# A minibinder for a Clostridium estertheticum restriction endonuclease

Our target is a restriction endonuclease from Clostridium estertheticum.

Target sequence: MTGIEFEIFIEKLFQCLGYTTVITKASGDQGVDLIIVKNNYKIGVQAKCYSNKVSNSAIQEVVAGRKYYKCDKVMVVTNNFFTKSAVELAKVNDVTLWNRETLNKKIKEIF

Starting minibinder: QSDEVDEEEIRRGRRRNRRRARKVVKKRLAALGDGDEETVEKYARATRFGADLLFTLAVRKKRGVSISRKDINKVWNFIFNNPFPIALQ

None of these binders has been made or tested, so every structure and binding effect is a prediction.

## R28M/T47N

With R28M/T47N, binding is predicted to be strongly disfavoured relative to the parent, our best design so far. The binder's Arg28 forms a salt bridge with target Glu7 and a hydrogen bond with Ser27, both beyond methionine's chemistry. Asparagine at 47 replaces a threonine resting on target Ile4 and Ile8. The variant has no reliable pose, so we cannot apportion blame.

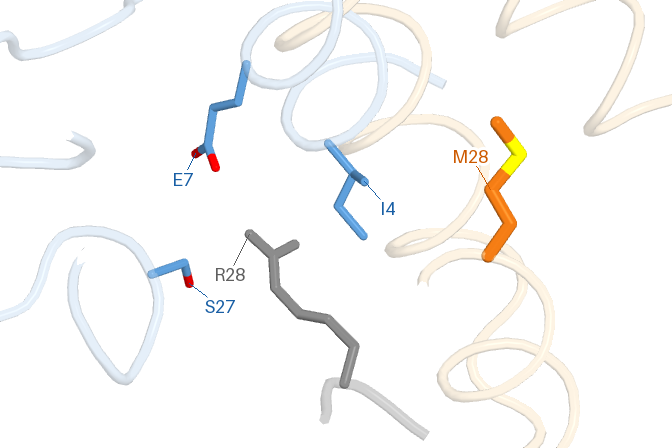
R28M laid onto the parent's pose near target Ile4, Glu7 and Ser27, with the old side chain gray, the new one orange and target residues blue. Only one of the repeated predictions is pictured each time, with dashes for its possible hydrogen bonds; the text counts only contacts that most of the models share.

## L57Q/L88N

L57Q/L88N is probably a large impairment. The binder's Leu57 lies against target Phe111, while Leu88 has no lasting contact. A polar amide may suit that aromatic ring poorly, but the variant never settles convincingly on the target.

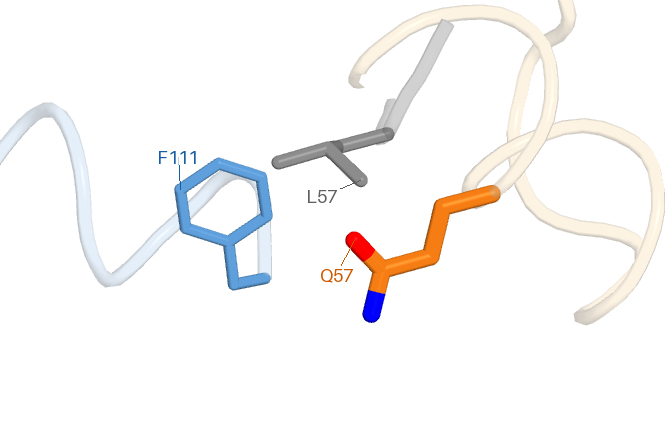
L57Q laid onto the parent's pose beside target Phe111.

## T47Y/L54Y/F78H/Q89D

The modelled complex suggests that T47Y/L54Y/F78H/Q89D loosens binding greatly, and its placement is uncertain. Look at the binder's Leu54, nestled among target Phe9, Lys12, Leu13 and Phe111. Tyrosines here and at 47 may crowd the interface, while histidine gives target Phe9 a more polar neighbour than Phe78.

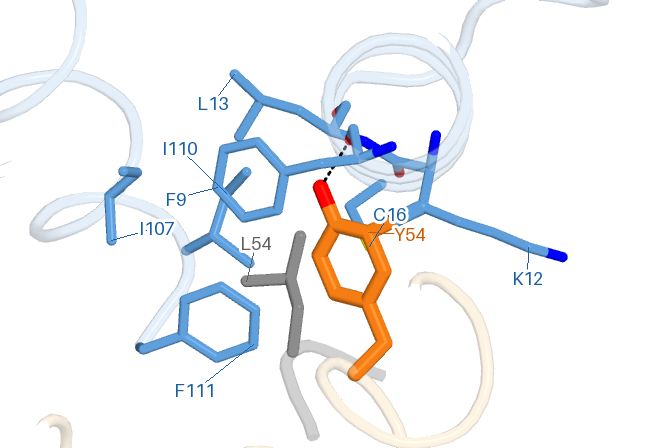
L54Y with target Phe9, Lys12, Leu13 and Phe111.

## A51L/L54F

The A51L/L54F interface is likely far worse than the parent's, again without a dependable pose. Binder Ala51 and Leu54 sit a helical turn apart, and both touch target Lys12. The replacements stay hydrophobic, so we suspect shape or combined bulk.

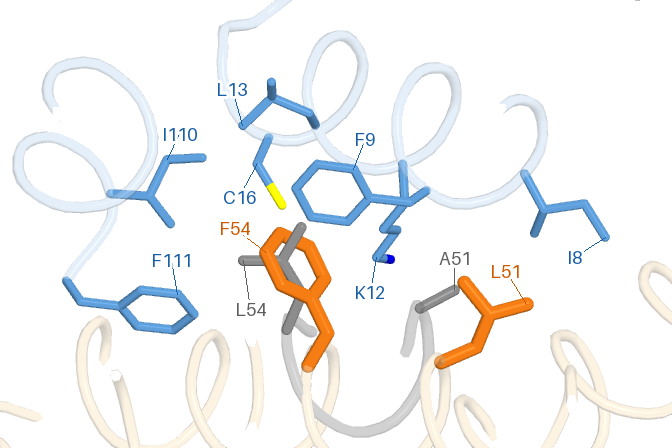
A51L and L54F with target Ile8, Phe9, Lys12 and Leu13.

## T47A/L88A

T47A/L88A gives a stronger predicted binder and becomes the parent. Where binder Thr47 leaned on target Ile4 and Ile8, alanine just grazes them and Glu5. Position 88 stays unengaged, and binder Val24 loses target Ile8. The contacts don't explain the gain, though a small residue may let the second helix seat more comfortably.

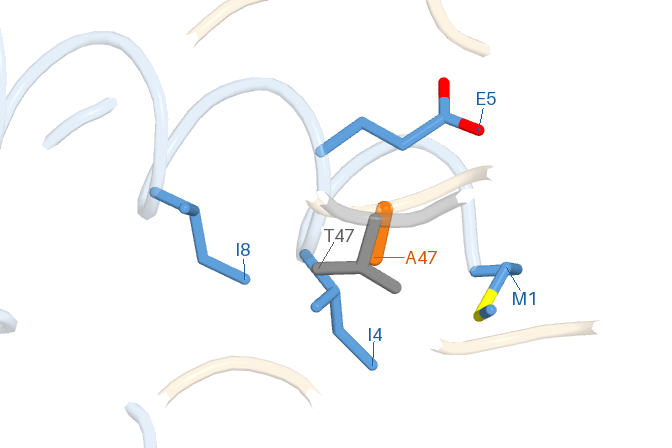
T47A with target Met1, Ile4, Glu5 and Ile8.

## N17A/R20L

Under N17A/R20L, the interaction is expected to weaken. On the binder's first helix, Asn17 hydrogen-bonds to target Lys12, and Arg20 pairs with Glu11 while touching Ile23. Neither new residue holds a contact, and the pose shifts. Those polar links probably help position the helix.

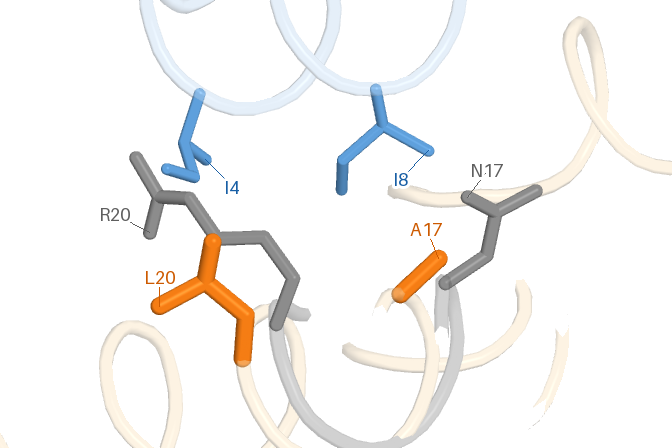
N17A and R20L near target Ile4 and Ile8, with the old binder laid onto the new pose.

## A44E/A47E

A44E/A47E is a probable major setback, leaving no trustworthy pose. Binder Ala44 has no steady partner, but Ala47 skims target Ile4, Glu5 and Ile8. A glutamate there would face two hydrophobic side chains and a like charge.

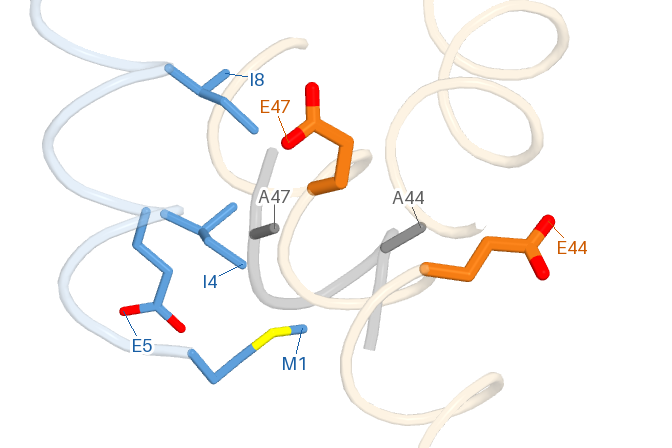
A44E and A47E laid onto the parent's pose near target Ile4, Glu5 and Ile8.

## A21L/A46D/A58G/I86K

Modelling suggests that A21L/A46D/A58G/I86K binds much more loosely, with no clear pose. Binder Ala21 only brushes target Ile8, as Ile86 does Ser51 and Asn52. We have likelier suspects: aspartate at 46 could repel target Glu5, and glycine at 58 removes the methyl touching target Cys16 and may destabilize the helix.

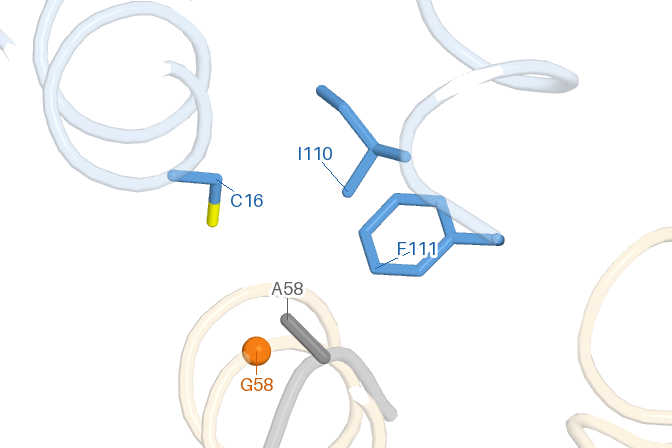
A58G with target Cys16, Ile110 and Phe111.

## I72K/I86S

The I72K/I86S interface is likely better than the parent's, so we carry both replacements forward. Binder Ile72 has no regular contact, whereas lysine reaches target Phe111, presumably using its long hydrocarbon stem. Serine at 86 gives up faint contacts with target Ser51 and Asn52. Either change could contribute.

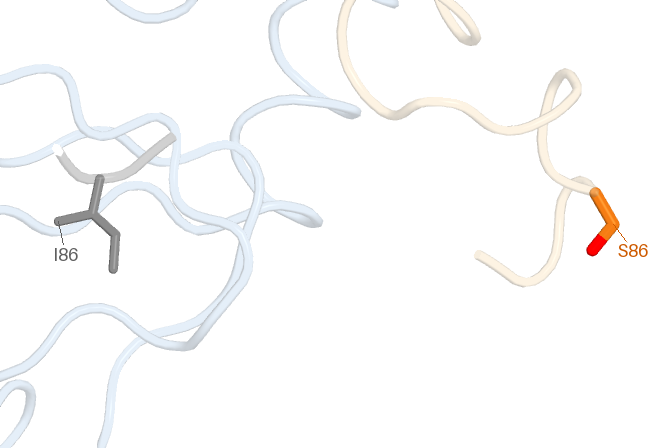
I86S, with the old binder laid onto the new pose and no target residue near enough to draw.

## R28L/A46D/A47L/L54Q

R28L/A46D/A47L/L54Q is a far weaker predicted binder, and cannot be placed with confidence. It removes the binder's Arg28 from target Ile4, puts an acid near target Glu5, and enlarges position 47. It also brings an amide into Leu54's mostly hydrophobic pocket, which in this parent includes target Ile110. Any of these might be enough.

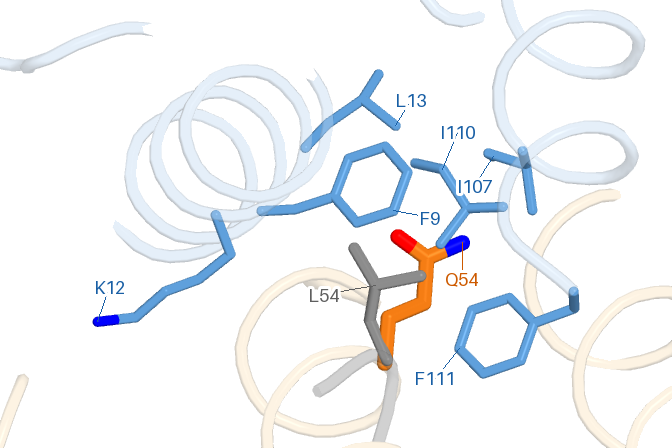
L54Q with target Phe9, Leu13, Ile110 and Phe111.

## L54Q/F80W

With L54Q/F80W, binding is predicted to be heavily disfavoured, and the pose is unresolved. The binder's Phe80 fits among target Asn79, Arg100, Leu103, Asn104 and Ile107, with a backbone hydrogen bond involving Arg100. Tryptophan may be too large, but the polar replacement at 54 could account for the result alone.

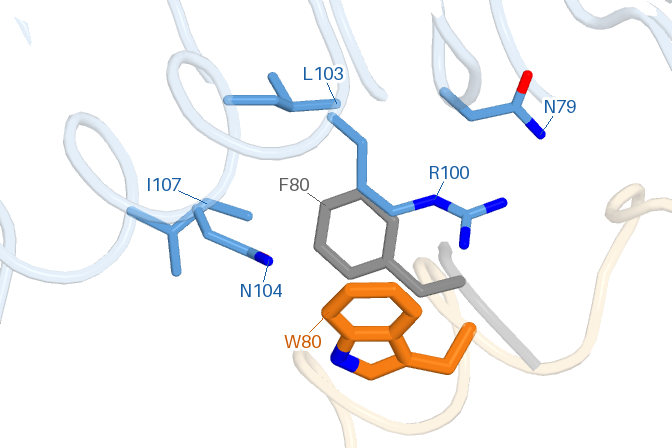
F80W with target Asn79, Arg100, Leu103, Asn104 and Ile107.

## L54F/K72F

L54F/K72F is probably a severe impairment. Binder Phe54 keeps leucine's partners and, like Phe55, picks up target Cys16, while Phe72 still touches target Phe111. But binder Ala51 loses target Lys12, and Val75 loses Phe9 and Phe111. We infer that a bigger ring can make its own contacts while prying its neighbours away.

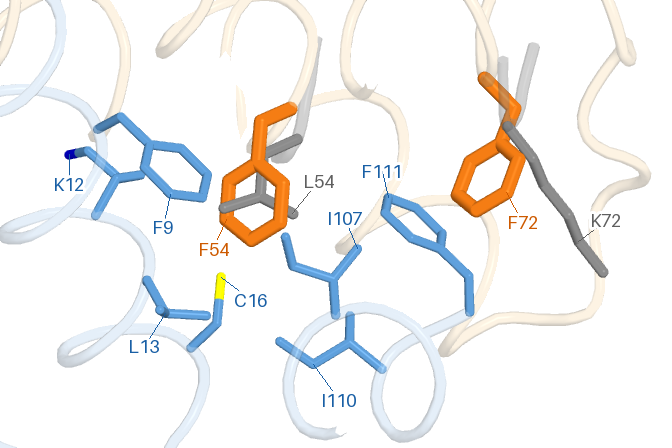
L54F and K72F with target Phe9, Leu13, Cys16 and Phe111.

## K27I/G50A

The modelled complex suggests that K27I/G50A loosens binding sharply. Binder Lys27 hydrogen-bonds to the backbone of target Lys25; isoleucine can only rest against Lys25 and Ile23. Alanine at 50 presses on target Phe9, which glycine scarcely touched, and binder Ala51 loses target Ile8. The missing hydrogen bond or the added methyl could be responsible.

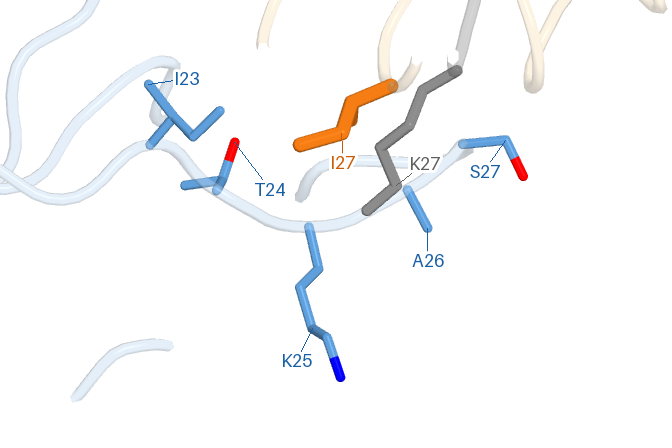
K27I with target Ile23, Thr24 and Lys25.

## N17K/Y43F

The N17K/Y43F interface is likely much poorer than the parent's. The binder trades Asn17's hydrogen bond to target Lys12 for a lysine lying against it, positive beside positive. At 43, phenylalanine loses tyrosine's contact with target Met1. Repulsion is plausible, though not isolated.

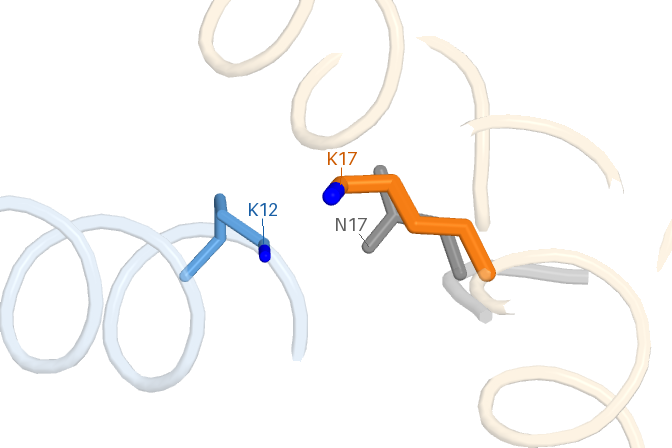
N17K beside target Lys12.

## K27R/A51M/L57A/F78Y

K27R/A51M/L57A/F78Y is a stronger predicted binder, and our new parent. The pose shifts. Binder Arg27 now hydrogen-bonds to the backbone of target Ile23 and lies along Lys25. Met51 keeps alanine's partners, target Ile8 and Lys12, perhaps helped by its flexibility. Ala57 still reaches target Phe111, although Leu54 no longer does, and Tyr78 keeps target Phe9 while exchanging Glu5 for Met1.

Binder Val24 also moves onto target Ile8 and Ile23, and Arg28 bonds to the backbone of target Thr24. But those changes appear in the previous two trials too, so they cannot alone explain the gain.

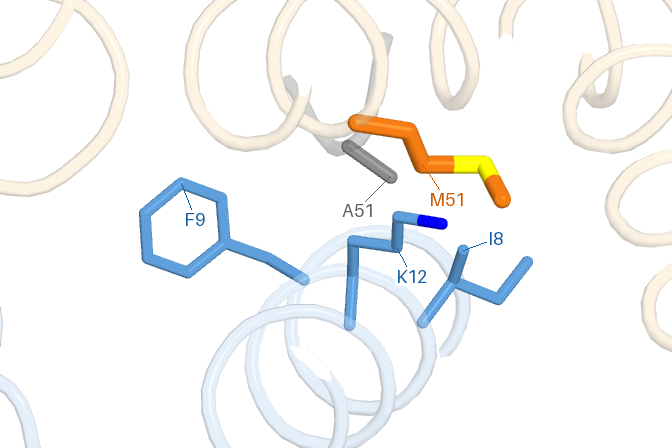
A51M with target Ile8, Phe9 and Lys12.

## A46S/W76M

Under A46S/W76M, binding is expected to be about the same, and we keep the parent. Binder Ser46 hydrogen-bonds to target Glu5, which alanine only grazed. Met76 settles on target Asn104, Ile107 and Lys108, where tryptophan just skimmed Arg100 and Asn104. However, binder Lys61 loses its hydrogen bond and packing with target Phe111, so gains and losses may cancel.

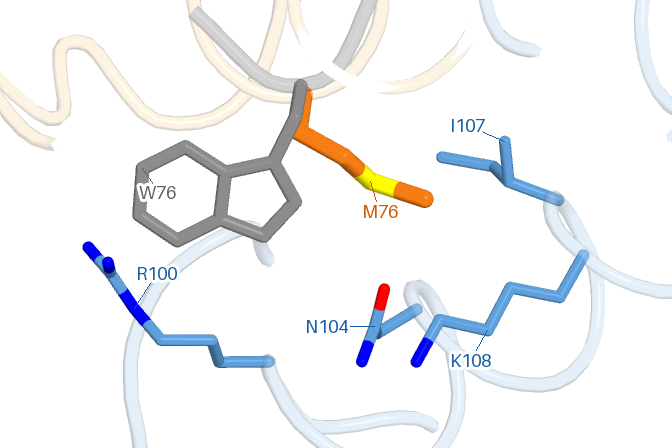
W76M with target Arg100, Asn104, Ile107 and Lys108.

## V25W/F55L/A58I/K61M

V25W/F55L/A58I/K61M is a probable steep loss, with no credible pose. Bulk arrives at binder position 25, near target Ile4 and Ile8, and at 58, against Cys16. Phe55's ring leaves target Lys12, and methionine cannot reproduce binder Lys61's hydrogen bond to the backbone of target Phe111. We cannot separate these effects.

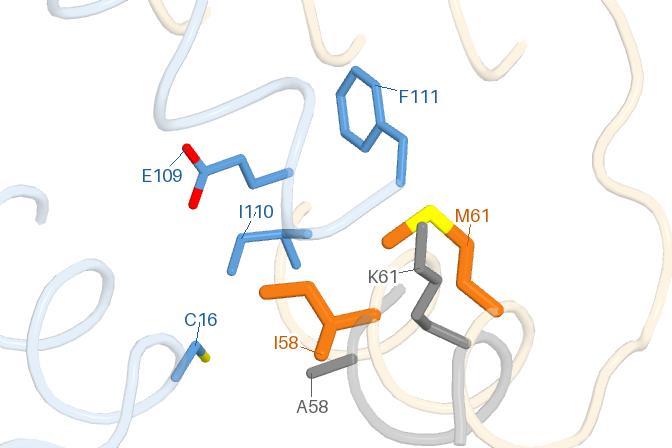
A58I and K61M laid onto the parent's pose near target Cys16, Ile110 and Phe111.

## A46S/I79A

Modelling suggests that A46S/I79A tightens binding, and we keep both replacements. Binder Ser46 rests on target Glu5. Shrinking binder Ile79 gives up target Met1 and Phe6, but preserves contact with Phe9 and the backbone hydrogen bond to target Asn79. Binder Val75 loses target Phe9, yet the tail moves in: Phe84 meets target Phe6, and Ser86 touches Ile4 and bonds to its backbone. Alanine plausibly makes room for this, although neither replacement is tried alone.

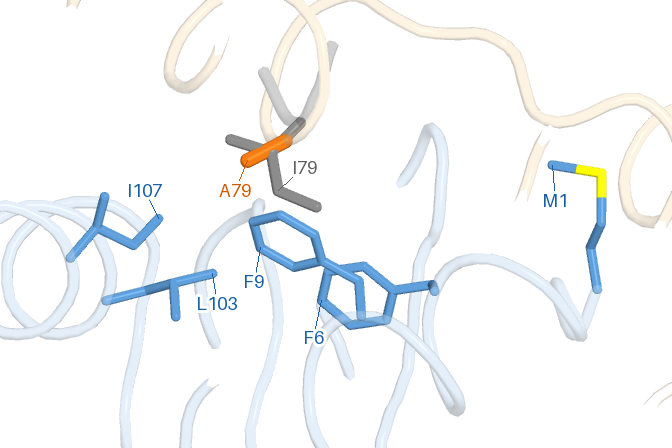
I79A with target Met1, Phe6 and Phe9.

## The resulting design

This last parent is our overall best, predicted to bind far better than the start, with a confidently modelled interface. It carries K27R/A46S/T47A/A51M/L57A/I72K/F78Y/I79A/I86S/L88A.

Final sequence: QSDEVDEEEIRRGRRRNRRRARKVVKRRLAALGDGDEETVEKYARSARFGMDLLFTAAVRKKRGVSISRKDKNKVWNYAFNNPFPSAAQ

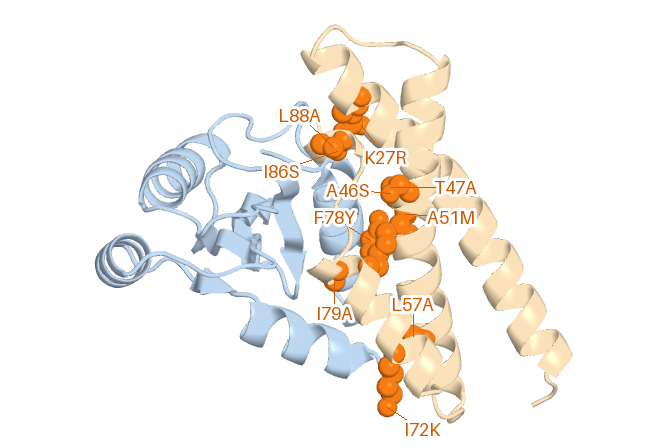
The final complex, with the target pale blue, the binder pale orange and side chains that differ from the start as orange spheres.

## What this target wants

Every trial combines replacements, so our lessons about single positions are inferences. The predictions favor a well-fitted hydrophobic centre: binder Leu54 against target Phe9, Lys12 and Leu13, Met51 over Ile8 and Lys12, Tyr78 on Phe9, and Phe80 beside Leu103 and Ile107. Around it they favor small residues: serine at 46, and alanine at 47, 57, 58 and 79. The last may admit the binder's tail, where Phe84 and Ser86 meet target Phe6, Ile4 and Glu5.

At the edges, they favor polar partners. Binder Asn17 bonds to target Lys12, Arg20 pairs with Glu11, and Arg28 with Glu7. Arg27 and Arg28 hold the target's backbone around Ile23 to Ala26, while binder Lys61 and Lys72 flank target Phe111.

The predictions argue against rings or amides at binder position 54, larger residues at 47, acids near target Glu5, lysine at 17 facing target Lys12, and trading those polar edge residues for hydrophobic ones. Above all, they favor side chains that fit without displacing their neighbours.